Student: The site centres on a lysine, set in a helix of a DUF600 family protein from Enterobacterales and ringed by acidic side chains from an antibody Fv.

The target is: MRDDQEIYNDIGKVLFSIAPEDASKVIVSASLEPENDSGEFTYDYADKNGEEKWINDPRDASPQLLDLLVELRTYLLDAFKSEKPPFWHSCVVTLDVEKVKLNINFKYED

The starting Fv is: VH: QVQLQQSGAELARPGASVKLSCKATGYTFIRHEMQWVKQRPGQGMEWIGAIDAYFDDTRYTQKFKGKATLTADKSSSTAFMQLRSLASEDSAVYYCARTRFYYYDGAMNYWGQGTTLTVSS VL: QAVVTQESALTTSPGETVTLTCRSSTGAVSKYARFNWVQEKPDHLFTGLIGGTSNRVPGVPARFSGSLIGDKAALTITGAQTEDEAIYFCALYAGGLYVFGGGTKLTVL

How should I read this interface?

Tutor: That lysine is K13, salt-bridged to heavy E33, heavy D52 and heavy D57. Numbering is sequential along each chain; antibody residues carry "heavy" or "light", and the others belong to the target. Each mutant is compared with the template, the best design so far. All structures and outcomes are computed predictions, untested by experiment.

Student: What happens to binding if we go with heavy Y54→S?

Tutor: It is predicted to weaken. This CDR-H2 tyrosine rests against F16 and V100 and hydrogen-bonds to the V97 backbone. With serine there is no reliable pose, perhaps because a small polar group covers that hydrophobic patch poorly.

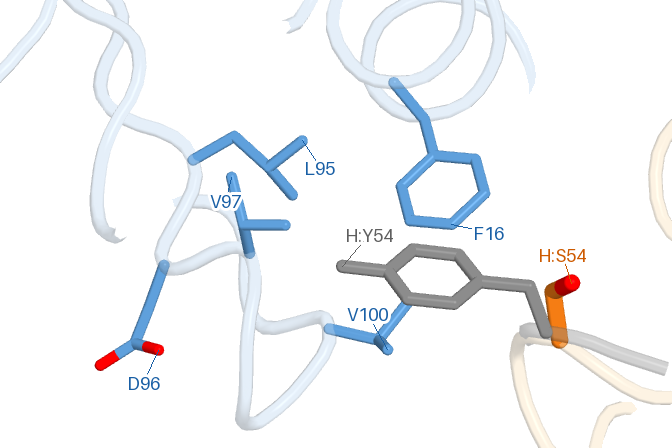
Heavy Y54→S near F16, V97 and V100, with the old side chain gray, the new one orange and target residues blue. Only one of the repeated predictions is pictured each time, with dashes for its possible hydrogen bonds; the text follows the consensus of the predictions, so the two can differ.

Student: If we swap in heavy Y54→F and heavy F55→T, does the hold change?

Tutor: Yes, the modelled hold loosens, and the placement becomes uncertain. Heavy 54 loses its hydroxyl, while heavy 55 loses a ring lying against G12, K13, L95 and V100. Either could matter.

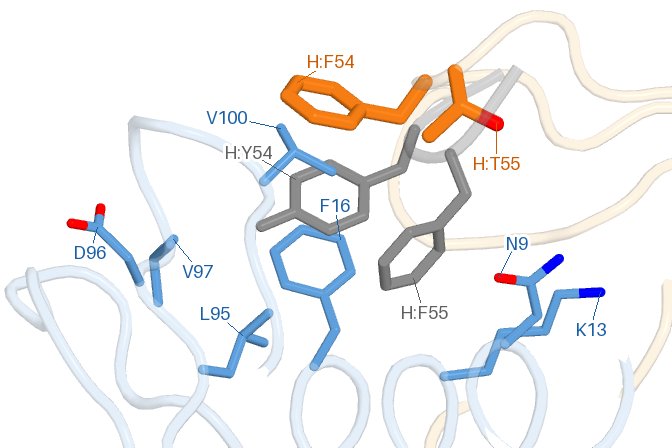
Heavy Y54→F and heavy F55→T, overlaid on the template's pose near K13, F16 and V100.

Student: Does the mutant with heavy I30→V and heavy D52→W bind more tightly?

Tutor: No, predicted binding is weaker, with no dependable pose. Valine shortens a side chain touching F16, and tryptophan replaces a salt bridge to K13 with neutral bulk. The latter looks more disruptive, but neither is tried alone.

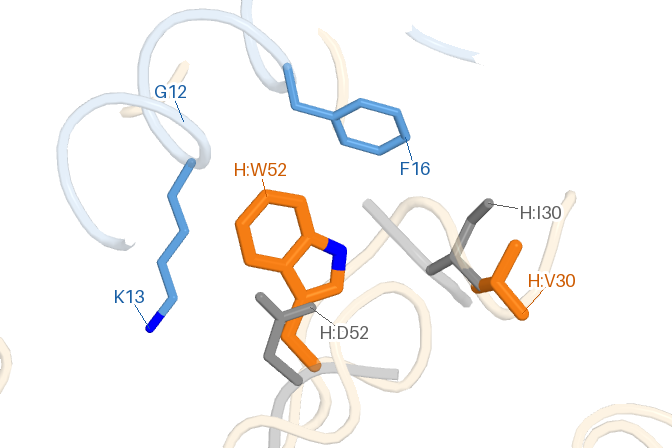
Heavy I30→V and heavy D52→W beside G12, K13 and F16.

Student: Would I regret ordering light R34→Y?

Tutor: Probably, as computed binding worsens. This CDR-L1 arginine forms a salt bridge with D67, which tyrosine cannot do. That may matter in this template, though the mutant's pose is too uncertain to tell.

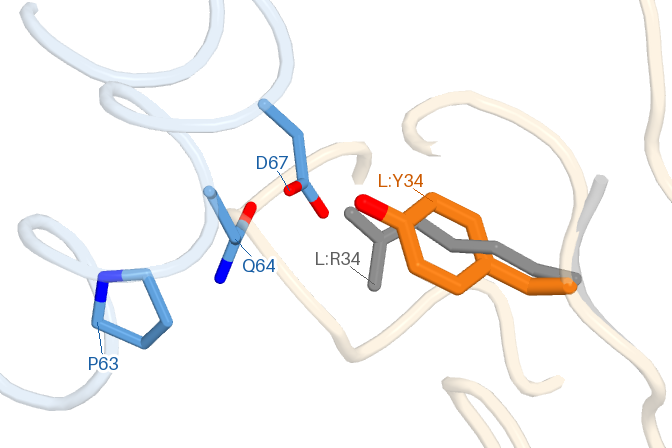
Light R34→Y, overlaid on the template's pose near P63, Q64 and D67.

Student: What does heavy R31→W do to binding?

Tutor: It should weaken, by the prediction. In CDR-H1, the arginine lies against F16 and hydrogen-bonds to the backbone of F16 and A19. The mutant finds no convincing pose; a rigid ring probably cannot reproduce that flexible, polar reach.

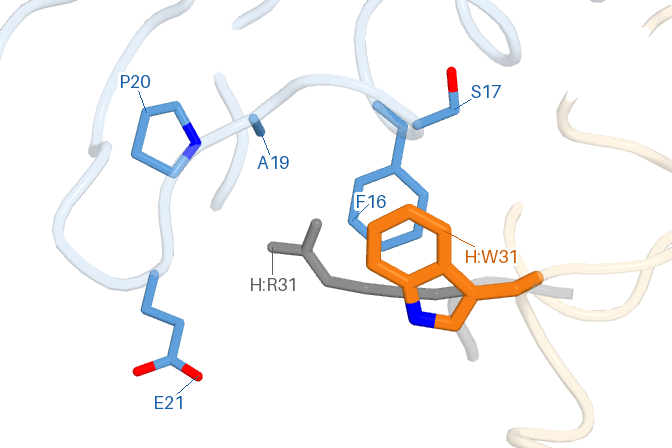
Heavy R31→W near F16, S17 and A19.

Student: With heavy R31→L and light R34→N, does the antibody hold on differently?

Tutor: Yes, it is expected to lose hold, again without a settled pose. Leucine cannot make the side-chain hydrogen bonds, and asparagine has no charge for D67. Both arginines go together, so their shares are unknown.

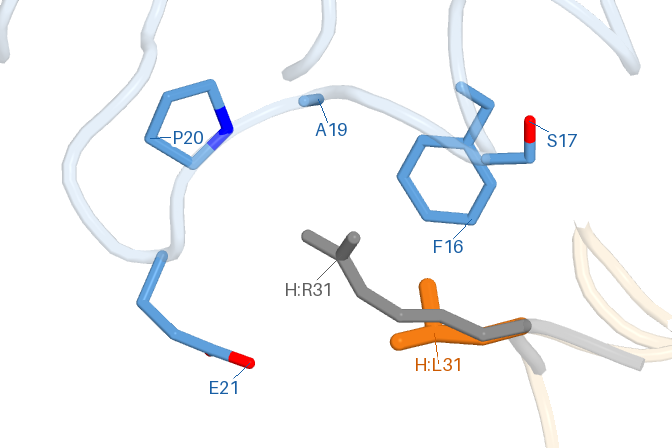
Heavy R31→L, overlaid on the template's pose near F16 and A19.

Student: Is binding tighter with heavy Y54→L?

Tutor: No, it is modelled as weaker. Leucine could suit F16 and V100 chemically, although it cannot bond to V97, yet no trustworthy pose emerges. Hydrophobicity alone seems insufficient here.

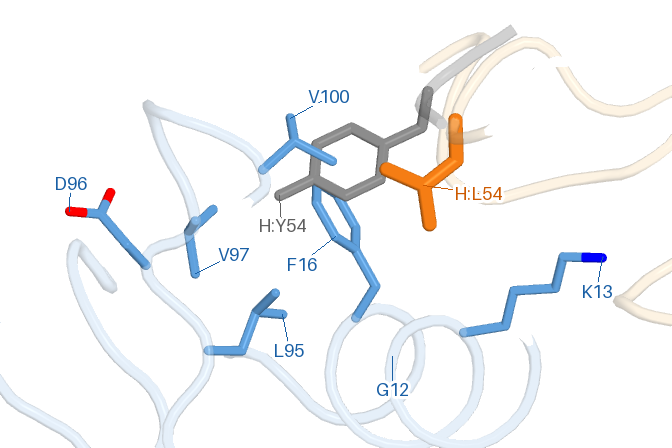
Heavy Y54→L beside F16, V97 and V100.

Student: Would heavy R59→L with heavy Y102→W be an order to regret?

Tutor: Probably; predicted binding falls and the pose is unresolved. Leucine removes a positive charge near R2 and K13, but also the salt bridge to D10. Tryptophan enlarges a CDR-H3 ring that sits against K13 and S17. Lost charge pairing or crowding could be responsible.

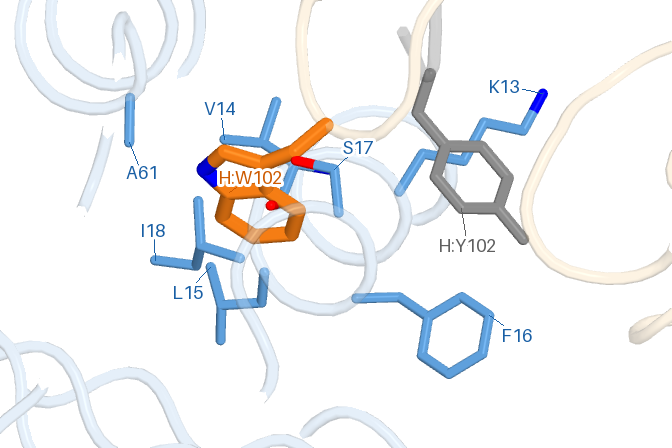
Heavy Y102→W, overlaid on the template's pose near K13, V14 and S17.

Student: What happens if we go with heavy Y103→F?

Tutor: Computed binding gets weaker. The tyrosine leans on D10, and only its hydroxyl is removed, yet no clear pose remains. That packing contact alone does not explain the loss.

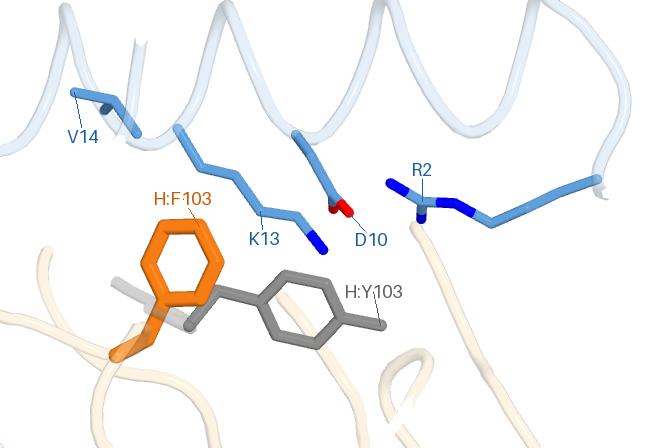
Heavy Y103→F near R2, D10 and K13.

Student: If we swap in light G95→R, is the hold any different?

Tutor: Yes, it is predicted to hold better. The CDR-L3 glycine only grazes R2, whereas arginine reaches E71 and forms a salt bridge. That apparently outweighs its closeness to positive R2 and the loss of the bridges from heavy D52 to K13 and light R34 to D67. This becomes the template.

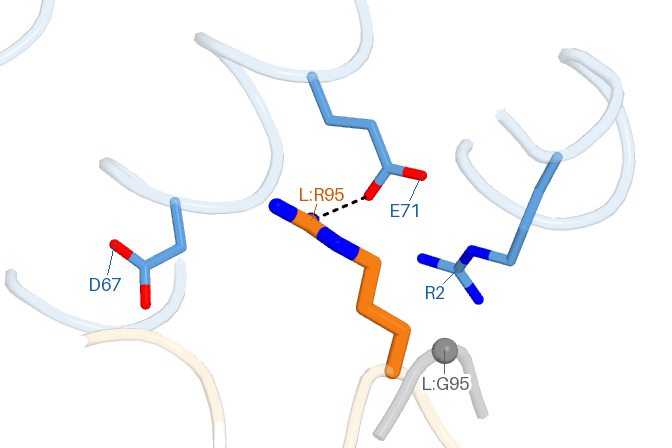
Light G95→R near R2, D67 and E71, with the old binder overlaid on the new pose.

Student: Do heavy F101→L and heavy D105→F make binding tighter?

Tutor: Yes, modelled binding tightens. In CDR-H3, heavy 101 trades packing against S17 for glancing contact with K13, S17 and Q64. Heavy 105, previously without a steady partner, now lays a ring against P63 and Q64. Heavy R59 also engages E6, and the light R95 backbone bonds to R2, though heavy Y103 loses a bond to Q64. The added packing plausibly helps, but credit belongs to the pair, and both are kept.

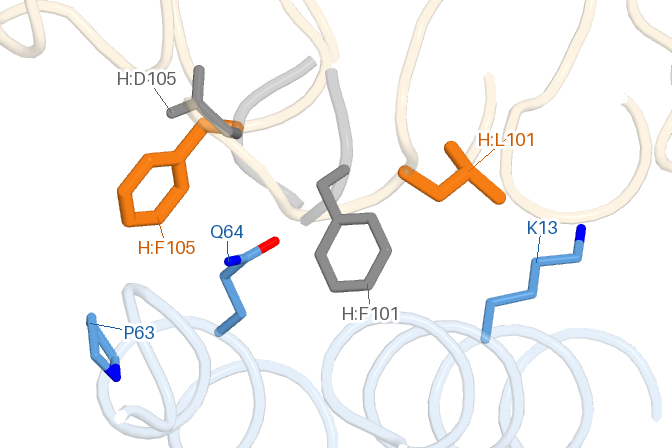
Heavy F101→L and heavy D105→F near K13, P63 and Q64, with the old binder overlaid on the new pose.

Student: Is light L97→Y something I'd regret ordering?

Tutor: No, it improves predicted binding. This CDR-L3 leucine has no lasting target contact. Tyrosine both packs against E6 and hydrogen-bonds to it, as suits a long ring with a polar tip. Heavy R31 stops packing against A19, but the substitution joins the template.

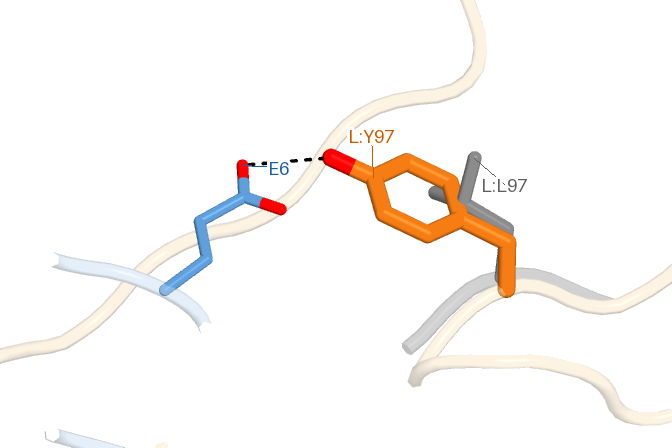
Light L97→Y beside E6.

Student: What happens to binding with light G96→L?

Tutor: It is predicted to become much weaker, with no credible pose. The glycine just brushes R2 and D10. Leucine may not fit there, or the loop may need glycine's flexibility to position light R95 and light Y97.

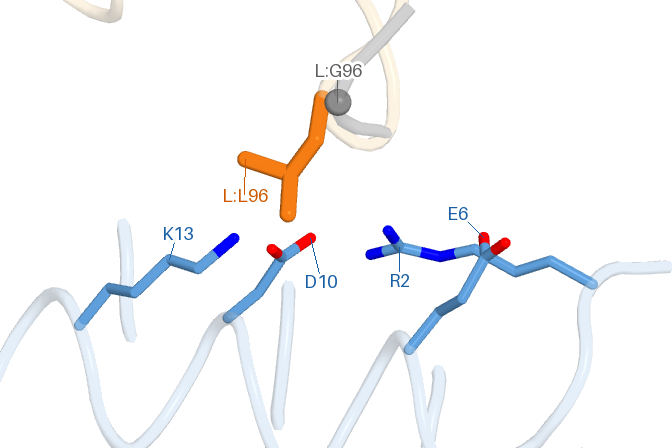
Light G96→L, overlaid on the template's pose near R2, E6 and D10.

Student: Do heavy Y54→V and light V57→A change the hold?

Tutor: Yes, the computed hold improves, and both are carried forward. Valine keeps the packing on F16 and V100 without the bond to V97. Heavy F55 and heavy L101 now touch F16 as heavy I30 lets go, and heavy D52 regains its K13 bridge, though it and heavy E33 lose packing there. Light 57, in CDR-L2, has no steady contact either way. Compact valine may let its neighbours settle, but it is not tested alone, and serine and leucine were tried in a different template.

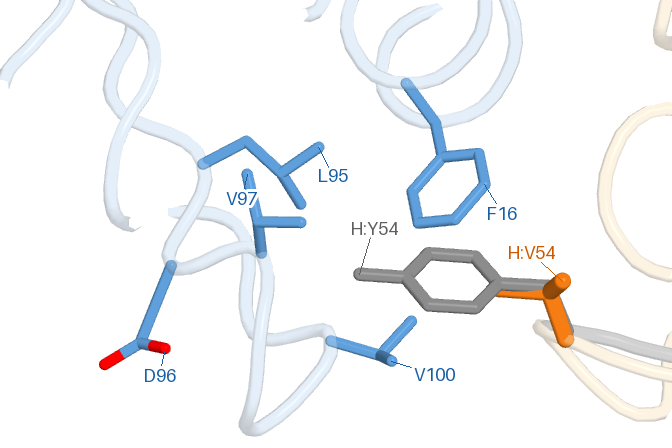
Heavy Y54→V beside F16, V97 and V100.

Student: Does the mutant with heavy Y102→T and light Y32→K bind more tightly?

Tutor: No, predicted binding is far weaker. Heavy Y102 now spans D10, K13, V14, Q64 and L68, with a backbone hydrogen bond to Q64. Threonine retains only packing on V14 and Q64. The light-chain lysine touches D67 as tyrosine does, gaining no salt bridge. Hydrogen bonds to N9, A19 and D60 also disappear. The missing heavy-chain ring is a likely, unproven cause.

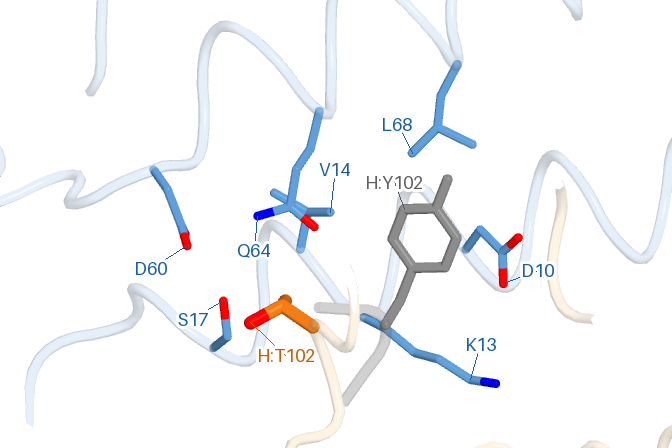
Heavy Y102→T among D10, K13, V14, Q64 and L68.

Student: Would I regret light R95→G with light Y97→I?

Tutor: Very likely; modelled binding drops sharply. Glycine gives up the E71 bridge and hardly meets R2, while isoleucine loses E6. Hydrogen bonds from the heavy chain to N9 and Q64 go too. This fits the earlier gains from arginine and tyrosine individually.

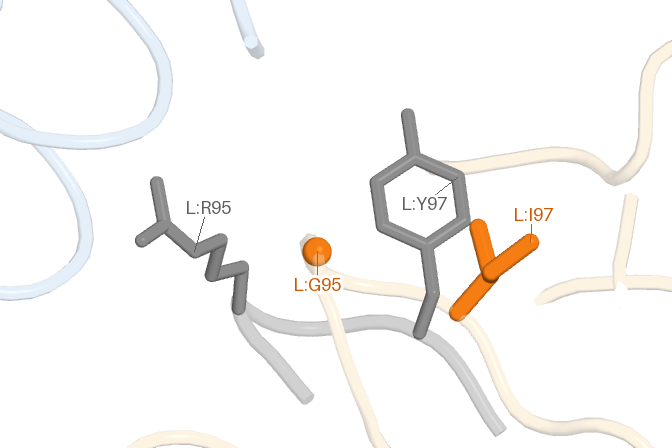
Light R95→G and light Y97→I, with the old binder overlaid on the new pose and no target residue close enough to draw.

Student: What if we go with heavy Y102→R and light Y32→F?

Tutor: Binding is expected to weaken greatly. Arginine adds a salt bridge to D10 and a hydrogen bond to Q64, but no longer packs on Q64 or L68. Phenylalanine still touches D67. Meanwhile heavy Y104 loses its bonds to P63 and Q64, and heavy D57 its bond to N9. Either substitution may contribute, and the new salt bridge evidently does not compensate.

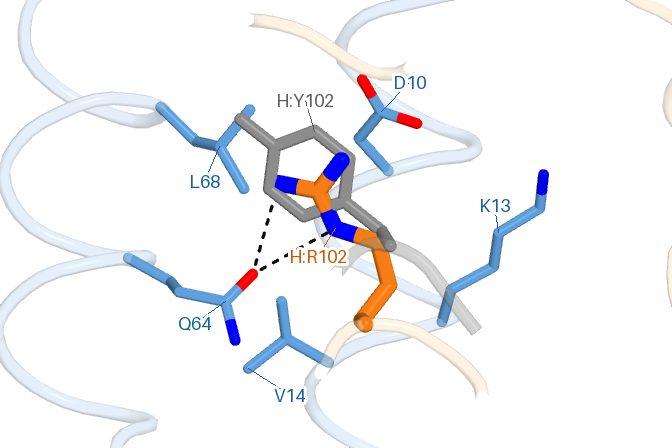
Heavy Y102→R among D10, K13, V14, Q64 and L68.

Student: If we swap in heavy F105→D and light Y32→N, does the hold change?

Tutor: Yes, the predicted hold weakens. Aspartate abandons the ring's packing on D60, P63 and Q64, and asparagine scarcely reaches D67. Hydrogen bonds to N9 and Q64 vanish as well, although heavy I30 returns to F16. Lost aromatic surface could explain it, at either position.

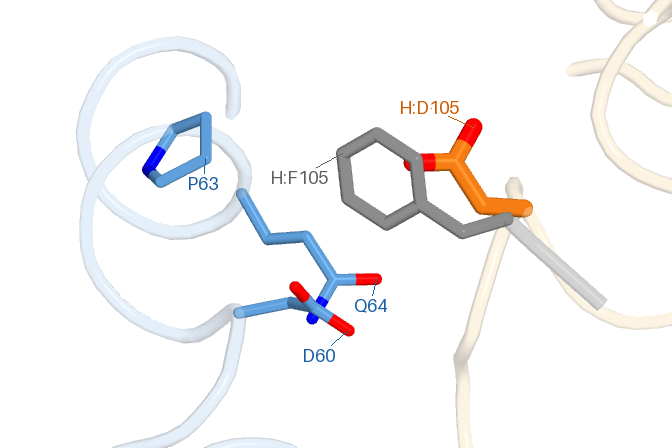
Heavy F105→D near D60, P63 and Q64.

Student: Which design is best overall?

Tutor: The one carrying heavy Y54→V, heavy F101→L, heavy D105→F, light V57→A, light G95→R and light L97→Y. It is predicted to bind far better than the start, with a confidently modelled interface.

Its sequence is: VH: QVQLQQSGAELARPGASVKLSCKATGYTFIRHEMQWVKQRPGQGMEWIGAIDAVFDDTRYTQKFKGKATLTADKSSSTAFMQLRSLASEDSAVYYCARTRLYYYFGAMNYWGQGTTLTVSS VL: QAVVTQESALTTSPGETVTLTCRSSTGAVSKYARFNWVQEKPDHLFTGLIGGTSNRAPGVPARFSGSLIGDKAALTITGAQTEDEAIYFCALYARGYYVFGGGTKLTVL

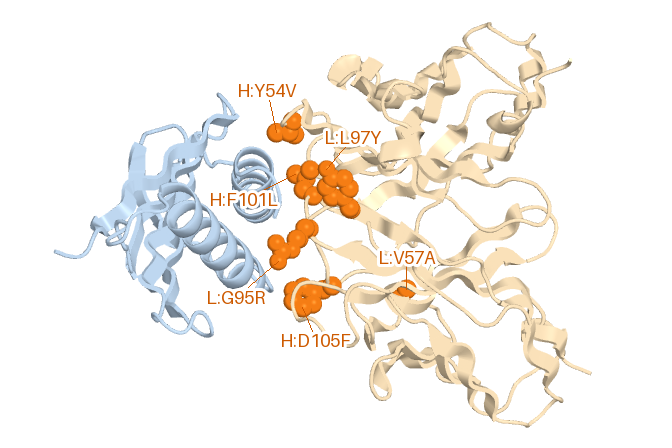
The final complex, with the target pale blue, the binder pale orange and side chains that differ from the start as orange spheres.

Student: So what does this target want from a binder?

Tutor: The predictions favor acidic heavy E33, heavy D52 and heavy D57 around K13, with heavy R59 pairing with D10. Beside them, F16 and V100 suit hydrophobic cover from heavy V54 and heavy F55, while heavy L101 touches F16 and heavy R31 bonds to the nearby backbone. CDR-H3 presents aromatics: heavy Y102 between the helices bearing K13 and Q64, and heavy Y103, heavy Y104 and heavy F105 along D60 to D67. Light Y32 also rests on D67.

The clearest single gains come from light R95 reaching E71 and light Y97 reaching E6. The predictions disfavor bulk at light 96 between them, replacing heavy R31 with a hydrophobic residue, and stripping the hydroxyl from heavy Y103. They also argue against replacing heavy Y102 or heavy F105, though that evidence comes from paired substitutions.